# An antibody Fv against a Mucoromycota WLM domain-containing protein

The antibody covers a mixed surface on this WLM domain-containing protein from Mucoromycota. Strands supply hydrophobic side chains and an aspartate, a helix presents a tyrosine between two arginines, and loops add glutamine, histidine and further nonpolar groups.

Target sequence: MTIIIKSSVQRLLKEITNRRIIRKEIQQILNYTEYSRWDLGVFFVGDEIKELNLRYRNINKVTDILSFPFHQAIIPGKLPIPLTPEHKNLGDMIISLPYIIKWCKEHDEIVEKRLPVLYTHGICHLIGYDHENDEGYEMMNKKEQEILKKFWNWKKRCDDNNGSESESEGESESDDENEKD

Starting design: VH: QVQLQQSGPRLVRPSQTLSLTCAISGDSGSVKYQIWSWIRQSPSRGLEWLGRTQKLLRQRNDYAVSVKSRITVNPDTSRNQFTLQLNSVTPEDTALYYCARGATIGDRPRISLFGYWGQGTLVTVSS VL: QSALTQPASVSGSPGQSITISCTGTSSDIGGYNLVNWYQQHPDKAPKVLLYEVSKRPSGVSSRFSGSKSGNTASLTISGLQAEDQADYHCSSLGSTNSVVFGGGTKLTVL

In silico complex, binder last:
């Protein structure tokens, strides 16, 4: 139910998006999974993701996203039944904003359109998809494309209705004290 | 390389609380984001997983049913360590206690695979 | 309350192959492909030998192999060597994110 958003690169993040948009996009992606009411966290970082990638994956390189699942899935896309409310938690995604900005510039892509792709990729990892073999890769890719198709259809409807009304829905504000660069 | 150093008493009286600490060090050791477990070993029971903690943006804990009513495992990010507290011990809690870190396979940590282990602490519970 | 059953001991001569079994239930070994094997020498902590039934970490000899059929997993050591003398433990993910271990098997190399 709660999406926690933190950033060590807040000034850079504000040039691209804001917490309301991030929360709305992630929630919409979750709505296309069986885990729409589960908690998760997103941490926007800079090049410190290189150290995390080294400690977590033993790879001494920057990367665009790291995912830290809360659960071990039974099979891809199927998590264990939560024992407590605290277990209704997908885990965390850590996203390197400088890496994505550089990548988008090099590939002539828009960062705002790249972020939902990364959220979807990260969420698929959090619900137990992986790409350790060809079968897993195809399952994950199929799931990602299914979600993104629905997401972009939703986003198009939002843009078509952007004639002034319905973008500002009230939302939870429990993370405000922890927002720091 | 990550290093796990255990500390705590070796003798505990029945009905008291067993408390152990696992300090994390090494080039890139950190208590955050990894999965940290306590596992004990005795001649009569072999290896026995007791519980785990993971400090994400929120803390997650899981405990074995056999000790769930008596156990607490907590990370301490300020001291880069994690702890075990086992209340109301009996002689059946006598064992060699290990702390352990979950292994990461691909881009996910595994909750059931223990890649790094502390040196072990033999705890005796007796009068 | 060892949920997984292993033989207490096995023995073999150098060069032979031996197999250690690990039997559980549909709630652990039968329900997941998350069986792990650990090797433990005297006075040492266990060390990962195999994970996810049959996968070897970097640095583990191909003489160690694993398989699973139904509720029973097996560790096979081929070309037995003196340094293989150790305790061997299986484990599995259990219900509700628990971890269950076997009772352990002492391997003696004659």
């Amino acid at each position: 139910m709660t999406i926690i958003i933190k950033s060590s690169v807040q000034r850079l993040l504000k040039e691209i998006t804001n917490r309301r948009i991030i929360r709305k996009e992630i929630q919409q992606i979750l709505n296309y999974t069986e885990y729409s009411r589960w908690d998760l966290g997103v941490f926007f970082v800079g090049d410190e993701i290189k150290e995390l990638n080294l400690r977590y994956r033993n790879i001494n390189k920057v990367t665009d996203i790291l995912s830290f699942p809360f659960h071990q899935a039974i099979i891809p896309g199927k998590l264990p039944i939560p024992l407590t409310p605290e277990h209704k938690n997908l885990g965390d995604m850590i996203i390197s904003l400088p890496y994505i900005i550089k990548w988008c510039k090099e590939h002539d892509e828009i960062v705002e359109k790249r972020l939902p792709v990364l959220y979807t990729h990260g969420i698929c990892h959090l619900i137990g998809y992986d790409h350790e073999n060809d079968e897993g890769y195809e399952m994950m890719n199929k799931k990602e494309q299914e979600i993104l198709k629905k997401f972009w259809n939703w986003k198009k409807r939002c843009d078509d209705n952007n004639g002034s009304e319905s973008e500002s829905e009230g939302e939870s504000e429990s993370d405000d004290e922890n927002e720091k660069d | 390389q990550v290093q796990l150093q255990q500390s705590g008493p070796r003798l505990v009286r029945p009905s008291q609380t067993l408390s152990l600490t696992c300090a994390i060090s090494g080039d890139s050791g950190s208590v955050k984001y990894q999965i940290w477990s306590w596992i004990r070993q005795s001649p009569s029971r072999g290896l026995e997983w007791l519980g785990r903690t993971q400090k994400l943006l929120r803390q997650r804990n899981d405990y074995a049913v056999s000790v769930k009513s008596r156990i607490t495992v907590n990370p301490d990010t300020s001291r880069n360590q994690f702890t075990l507290q086992l209340n109301s011990v009996t002689p059946e809690d006598t064992a060699l206690y290990y702390c352990a870190r979950g292994a990461t396979i691909g881009d996910r940590p595994r909750i059931s695979l223990f890649g790094y282990w502390g040196q072990g602490t033999l705890v005796t519970v007796s009068s | 309350q060892s949920a997984l059953t292993q033989p207490a001991s096995v023995s073999g001569s150098p060069g032979q192959s031996i197999t250690i079994s690990c039997t559980g239930t549909s709630s652990d070994i039968g329900g997941y492909n998350l069986v792990n094997w650990y090797q433990q020498h005297p006075d040492k902590a266990p060390k990962v030998l195999l994970y996810e039934v049959s996968k070897r970490p970097s640095g583990v000899s191909s003489r160690f192999s694993g398989s699973k059929s139904g509720n029973t997993a097996s560790l096979t050591i081929s070309g037995l060597q003196a340094e293989d003398q150790a305790d061997y433990h299986c484990s599995s993910l259990g219900s509700t994110n628990s971890v269950v271990f076997g009772g352990g098997t002492k391997l003696t190399v004659l």

All structures and binding outcomes here are computed, and none comes from an experiment. Residues are numbered sequentially along each chain, not by an antibody convention.

## Heavy leucine 56 to arginine

With heavy leucine 56 to arginine, predicted binding is far weaker than for the starting design. Heavy Leu56, in CDR-H2, lies against target Phe68 and Asp92, while the variant has no reliable pose. Despite the nearby aspartate, the site probably suits a compact hydrocarbon better than a long, charged side chain.

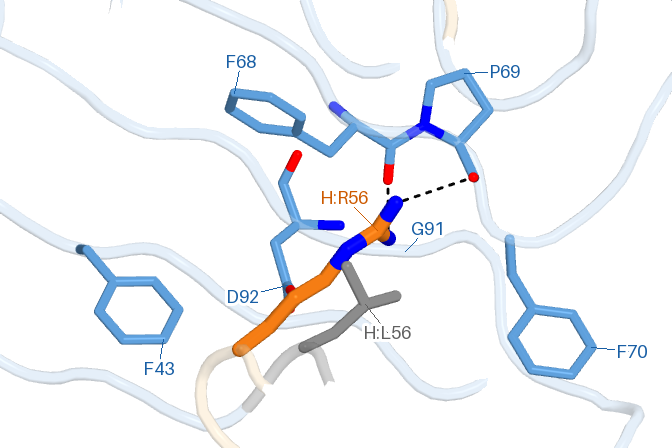
Heavy leucine 56 to arginine, with the old side chain gray, the new one orange, and target residues including Phe68 and Asp92 blue. Each close-up shows one of several predicted models, with close polar atoms joined by dashes; some don't hold up in repeat predictions, and the text doesn't count them.

## Heavy tyrosine 33 to phenylalanine

Heavy tyrosine 33 to phenylalanine, in CDR-H1, is computed to be unfavorable. The tyrosine rests on target Phe68 and Ile94. Only a hydroxyl is removed, yet the variant cannot be placed with confidence, and the old contacts do not explain why.

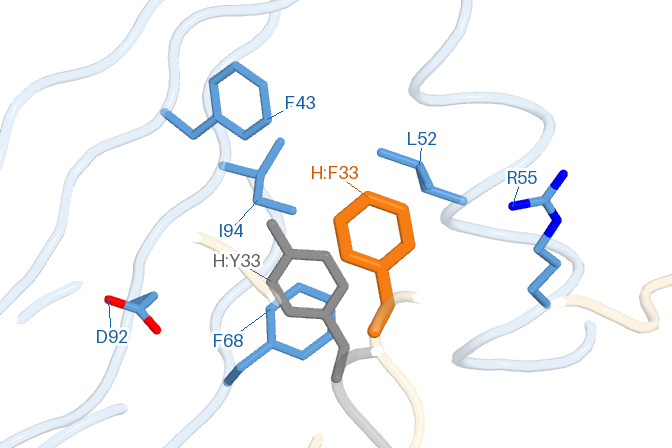
Heavy tyrosine 33 to phenylalanine, with target Leu52, Phe68 and Ile94.

## Heavy leucine 57 to glutamate and light tyrosine 32 to glycine

The variant combining heavy leucine 57 to glutamate with light tyrosine 32 to glycine is expected to be a much weaker binder. Heavy Leu57 meets target Ile4, Lys6, Gly41 and Asp92, and its backbone hydrogen bonds to that aspartate. Light Tyr32, in CDR-L1, covers target Ile74. The new pose is uncertain, and either an acid near target Asp92 or the missing ring could be responsible.

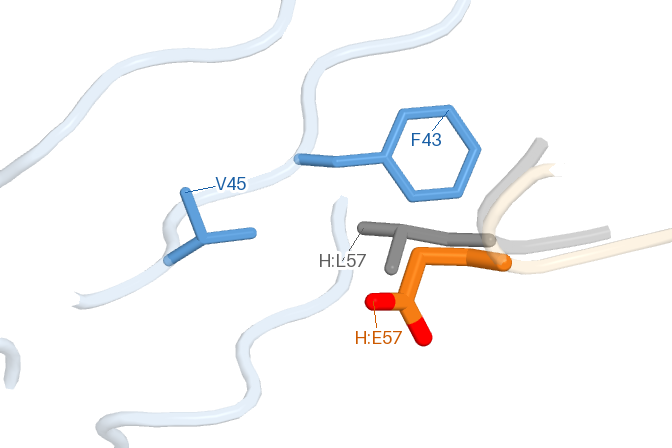
Heavy leucine 57 to glutamate near target Phe43 and Val45, with the old binder laid onto the new pose.

## Heavy arginine 110 to aspartate

Heavy arginine 110 to aspartate, in CDR-H3, is predicted to stabilize the complex and gives the best design so far. Both side chains only graze target Gln72. Elsewhere, heavy Asp107 gains a salt bridge to target Arg57 and a backbone hydrogen bond to target Glu132. Heavy Ser28 leaves target Arg55, and heavy Arg58 loses its salt bridge to target Asp39. The benefit seems indirect, perhaps reflecting how the loop settles.

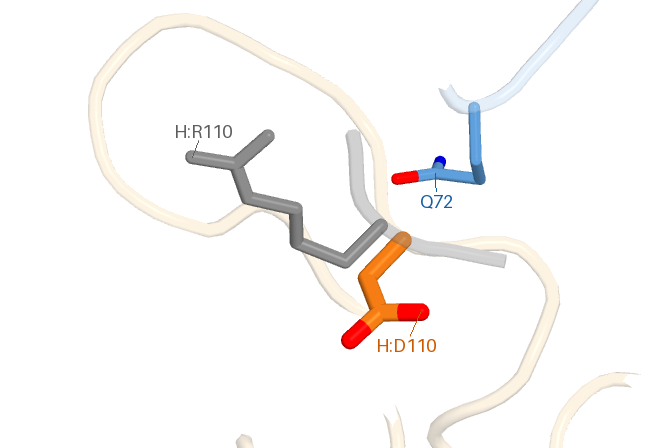
Heavy arginine 110 to aspartate beside target Gln72.

## Heavy serine 30 to aspartate

Predicted binding is essentially unchanged by heavy serine 30 to aspartate, so the serine stays. Its hydrogen bond from CDR-H1 to target Arg55 gives way to a glancing contact. Placing an acid near this arginine does not produce a salt bridge.

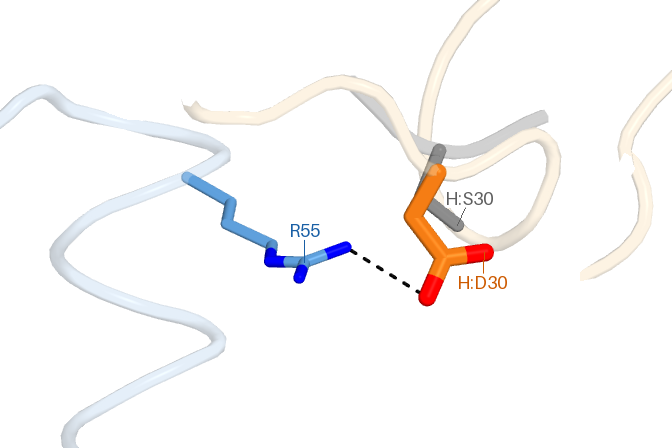
Heavy serine 30 to aspartate beside target Arg55.

## Heavy glutamine 34 to phenylalanine and aspartate 107 to valine

Together, heavy glutamine 34 to phenylalanine and heavy aspartate 107 to valine have a roughly neutral predicted effect, and neither is kept. The glutamine hydrogen bonds to the backbone of target Arg55, whereas the phenylalanine finds no steady partner. The valine still leans on target Arg57, giving up the aspartate's polar bonds but also its like-charge approach to target Glu132.

The pose shifts, and heavy Leu56 and Leu57 gain contact with target Tyr56 and Ile94, respectively. New packing may offset the lost bonds.

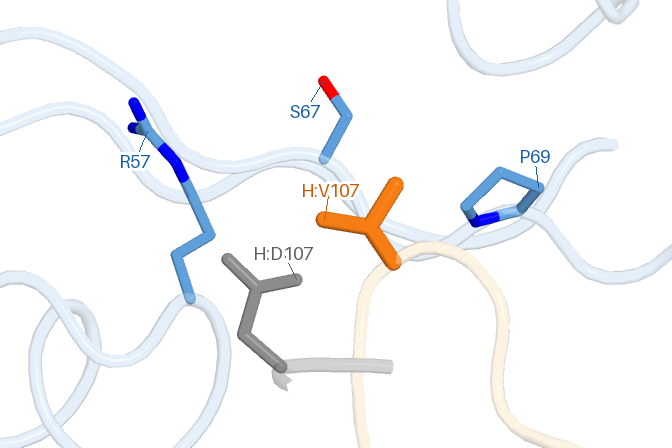
Heavy aspartate 107 to valine near target Arg57, Ser67 and Pro69, with the old binder overlaid on the new pose.

## Heavy isoleucine 111 to threonine

Heavy isoleucine 111 to threonine is predicted to destabilize the complex severely. This CDR-H3 isoleucine sits against target Gln72, and no dependable pose emerges without it. Threonine keeps the branching but is smaller and more polar, suggesting that nonpolar bulk matters here.

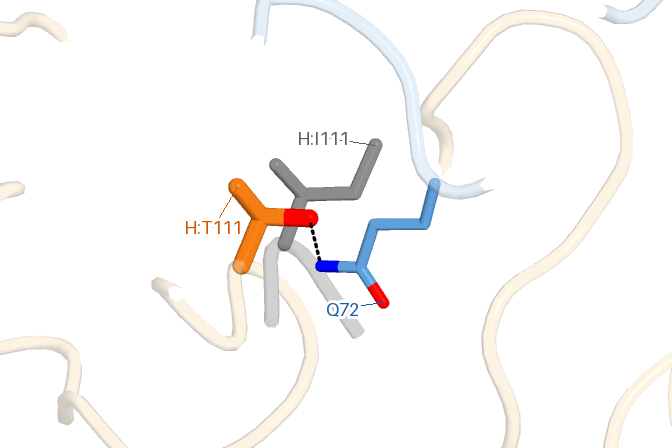
Heavy isoleucine 111 to threonine beside target Gln72.

## Heavy tyrosine 33 to glycine and light threonine 96 to serine

Predicted binding is stronger with heavy tyrosine 33 to glycine and light threonine 96 to serine, and both join the best design so far. The tyrosine, which by this stage lies on target Leu52, yields to a glycine that only brushes target Arg55 and Tyr56. In CDR-L3, light position 96 trades packing against target Leu83 for a backbone hydrogen bond to target His87.

Heavy Leu56 and Leu57 now reach target Leu52, and heavy Gln54 meets target Phe68. Removing the ring may make room for CDR-H2, although neither mutation is tested alone.

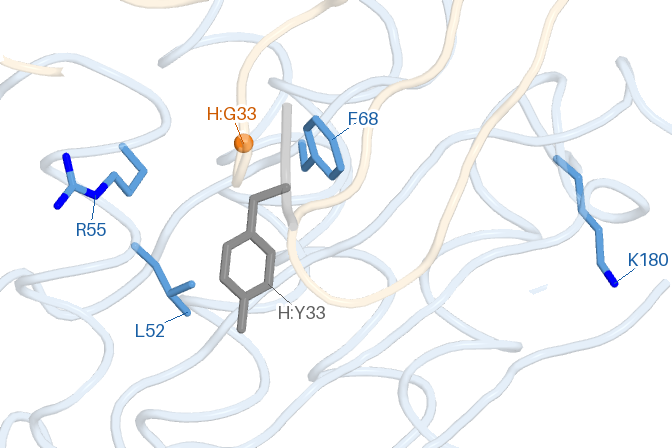
Heavy tyrosine 33 to glycine, with target Leu52, Arg55 and Phe68.

## Heavy isoleucine 111 to glutamate

The predicted effect of heavy isoleucine 111 to glutamate is strongly negative. The isoleucine still presses against target Gln72, while the variant has no trustworthy placement. Glutamate could in principle hydrogen bond to glutamine, but as with threonine, polarity appears a poor substitute for packing.

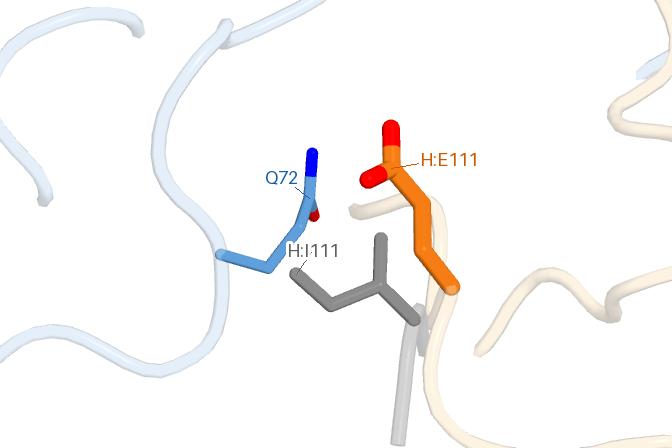
Heavy isoleucine 111 to glutamate beside target Gln72.

## Heavy leucine 56 to methionine and light asparagine 97 to serine

Heavy leucine 56 to methionine with light asparagine 97 to serine is computed to be highly unfavorable. The leucine nestles among target Leu52, Tyr56, Phe68 and Ile94, while the asparagine only skims target Phe70, His71 and His87. The variant's pose is unresolved. Flexible methionine may fit the hydrophobic patch less well than branched leucine, but the serine could also contribute.

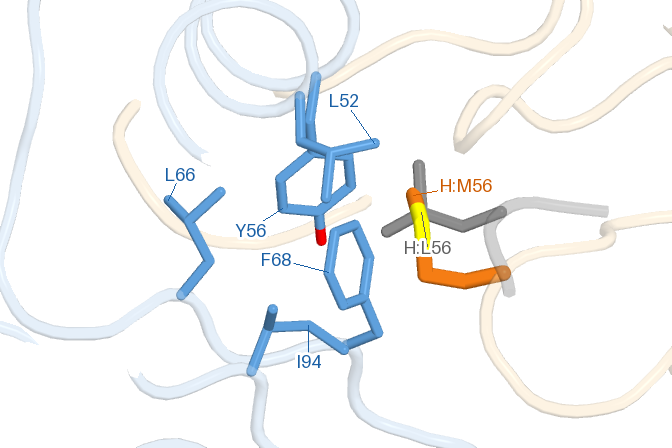
Heavy leucine 56 to methionine among target Leu52, Tyr56, Phe68 and Ile94.

## Heavy glycine 33 to tryptophan and arginine 108 to lysine

A weaker binder is expected from heavy glycine 33 to tryptophan plus heavy arginine 108 to lysine. The tryptophan adds packing against target Leu52 and Arg55. The lysine exchanges the arginine's contacts with target Tyr56 and Pro69 for a salt bridge to target Asp130. However, heavy Leu56 and Leu57 lose target Leu52, and heavy Gln54 loses target Phe68, which may outweigh those gains.

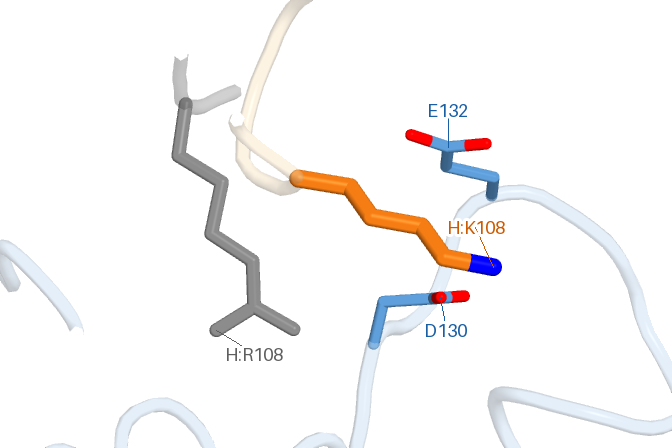
Heavy arginine 108 to lysine near target Asp130 and Glu132, with the old binder superimposed on the new pose.

## Heavy arginine 60 to leucine and proline 109 to aspartate

Heavy arginine 60 to leucine and heavy proline 109 to aspartate together make predicted binding far weaker. The CDR-H2 arginine hydrogen bonds to the backbone of target Phe68 and Pro69, lies along Phe68 and Phe70, and forms a salt bridge with Asp92. The CDR-H3 proline rests on target Tyr56.

The variant cannot be positioned reliably. Leucine cannot make the arginine's polar bonds, and aspartate replaces a rigid ring with a charge, so either mutation could be costly.

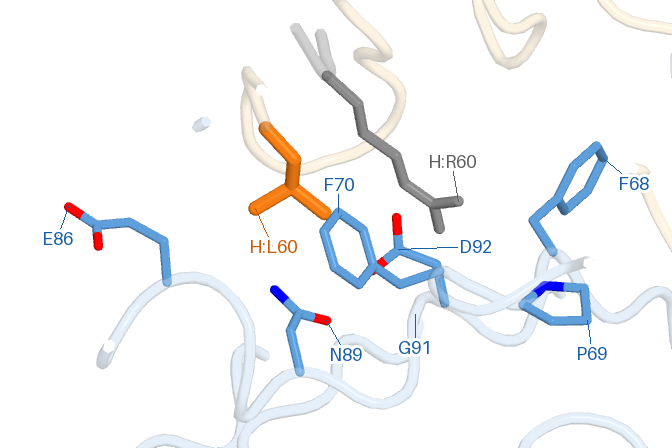
Heavy arginine 60 to leucine, with target Phe68, Pro69, Phe70 and Asp92.

## Heavy glycine 33 to tryptophan and aspartate 110 to serine

Pairing heavy glycine 33 to tryptophan with heavy aspartate 110 to serine has a negative predicted effect. Unlike glycine, the indole contacts target Phe43, Leu52, Tyr56 and Ile94 closely. The serine drops the hydrogen bond that the aspartate now makes to target Gln72.

Again, heavy Leu56 and Leu57 come away from target Leu52, and heavy Gln54 from target Phe68. The repetition suggests that tryptophan competes with CDR-H2 for this surface, though neither variant isolates it.

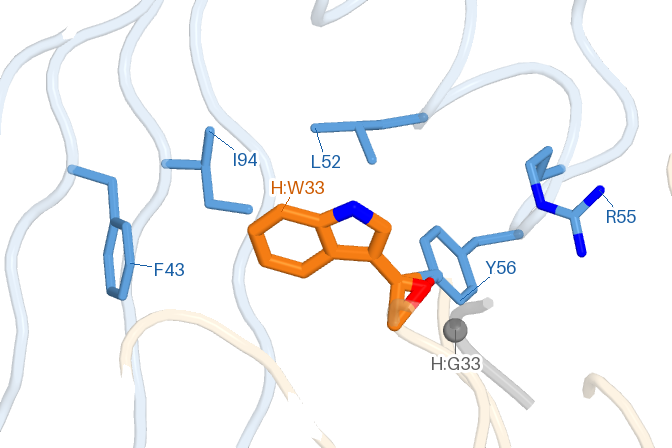
Heavy glycine 33 to tryptophan among target Phe43, Leu52, Tyr56 and Ile94.

## Heavy threonine 104 to tyrosine and aspartate 107 to tyrosine

Heavy threonine 104 to tyrosine with heavy aspartate 107 to tyrosine is predicted to destabilize the complex. Heavy position 104 has only marginal contact with target Tyr56 either way. Heavy Tyr107 stays against target Arg57 without the salt bridge, and heavy Leu57 slips from target Leu52. The added rings seem to offer little in compensation.

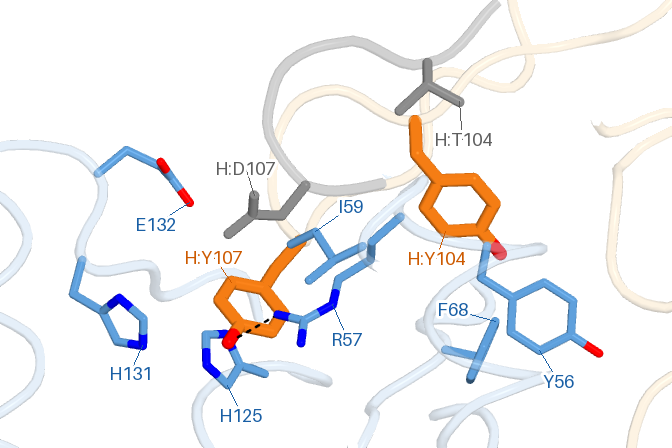
Heavy threonine 104 to tyrosine and aspartate 107 to tyrosine, with target Tyr56, Arg57 and Glu132.

## Heavy leucine 57 to valine and light asparagine 97 to glutamate

The combination of heavy leucine 57 to valine and light asparagine 97 to glutamate is computed to be unfavorable. The leucine touches target Phe43, Leu52 and Ile94, whereas in a shifted pose the valine meets target Lys6, Phe43 and Asp92. The glutamate engages more than the asparagine does, contacting target Pro80 and hydrogen bonding to target His71 and the Gln72 backbone.

Meanwhile, heavy Arg58 loses its salt bridge to target Asp92, and heavy Arg60 its bond to the backbone of target Phe68. The new contacts apparently do not repay the disturbance to CDR-H2.

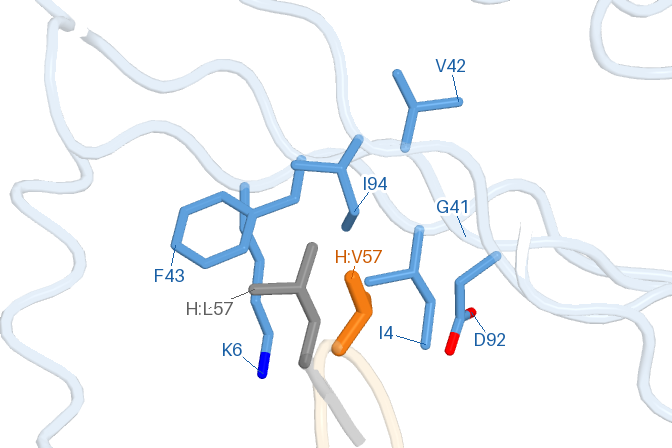
Heavy leucine 57 to valine near target Lys6, Phe43, Asp92 and Ile94, with the old binder laid onto the new pose.

## Light leucine 34 to aspartate

With light leucine 34 to aspartate, predicted binding is far stronger, and the mutation is kept. The CDR-L1 leucine lies against target Gln72, which the aspartate scarcely reaches. Elsewhere, heavy Lys32 gains contact with target Arg55. These small changes do not explain so large an effect.

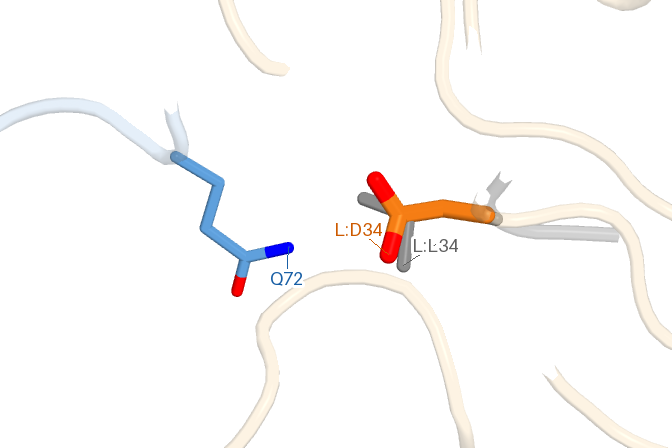
Light leucine 34 to aspartate beside target Gln72.

## The resulting design

The best design overall carries heavy tyrosine 33 to glycine, heavy arginine 110 to aspartate, light leucine 34 to aspartate and light threonine 96 to serine. Its interface is modelled with confidence, and it is expected to be a much stronger binder than the starting design.

Final design: VH: QVQLQQSGPRLVRPSQTLSLTCAISGDSGSVKGQIWSWIRQSPSRGLEWLGRTQKLLRQRNDYAVSVKSRITVNPDTSRNQFTLQLNSVTPEDTALYYCARGATIGDRPDISLFGYWGQGTLVTVSS VL: QSALTQPASVSGSPGQSITISCTGTSSDIGGYNDVNWYQQHPDKAPKVLLYEVSKRPSGVSSRFSGSKSGNTASLTISGLQAEDQADYHCSSLGSSNSVVFGGGTKLTVL

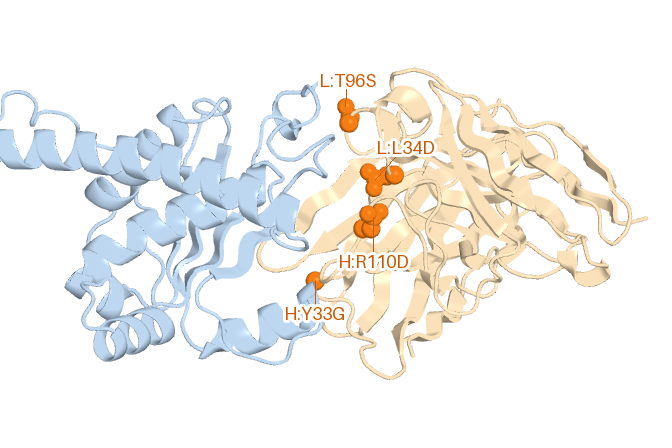
The whole final complex, with the target pale blue, the binder pale orange, and side chains that differ from the start as orange spheres.

## What this target wants from a binder

The predictions favor an interface built around CDR-H2. Leucines at heavy 56 and 57 cover the hydrophobic patch formed by target Phe43, Leu52, Tyr56, Phe68 and Ile94. Arginines at heavy 58 and 60 pair with target Asp92, and heavy Arg60 also bonds to the target backbone. Glycine at heavy 33 appears to leave this loop room.

Around target Gln72, the predictions favor a nonpolar isoleucine at heavy 111 and aspartates at heavy 110 and light 34, each preference supported by a single-mutation variant. Heavy Pro109 on target Tyr56, light Tyr32 on target Ile74 and light Ser96 at target His87 extend the interface, though the evidence for them comes from paired mutations. Heavy 30, 34 and 107 seem more tolerant.

The predictions argue against arginine at heavy 56 and polar side chains at heavy 111. Less directly, they disfavor tryptophan at heavy 33 and an acidic or shorter residue at heavy 57. A new salt bridge or aromatic contact is best judged together with whatever CDR-H2 packing it displaces.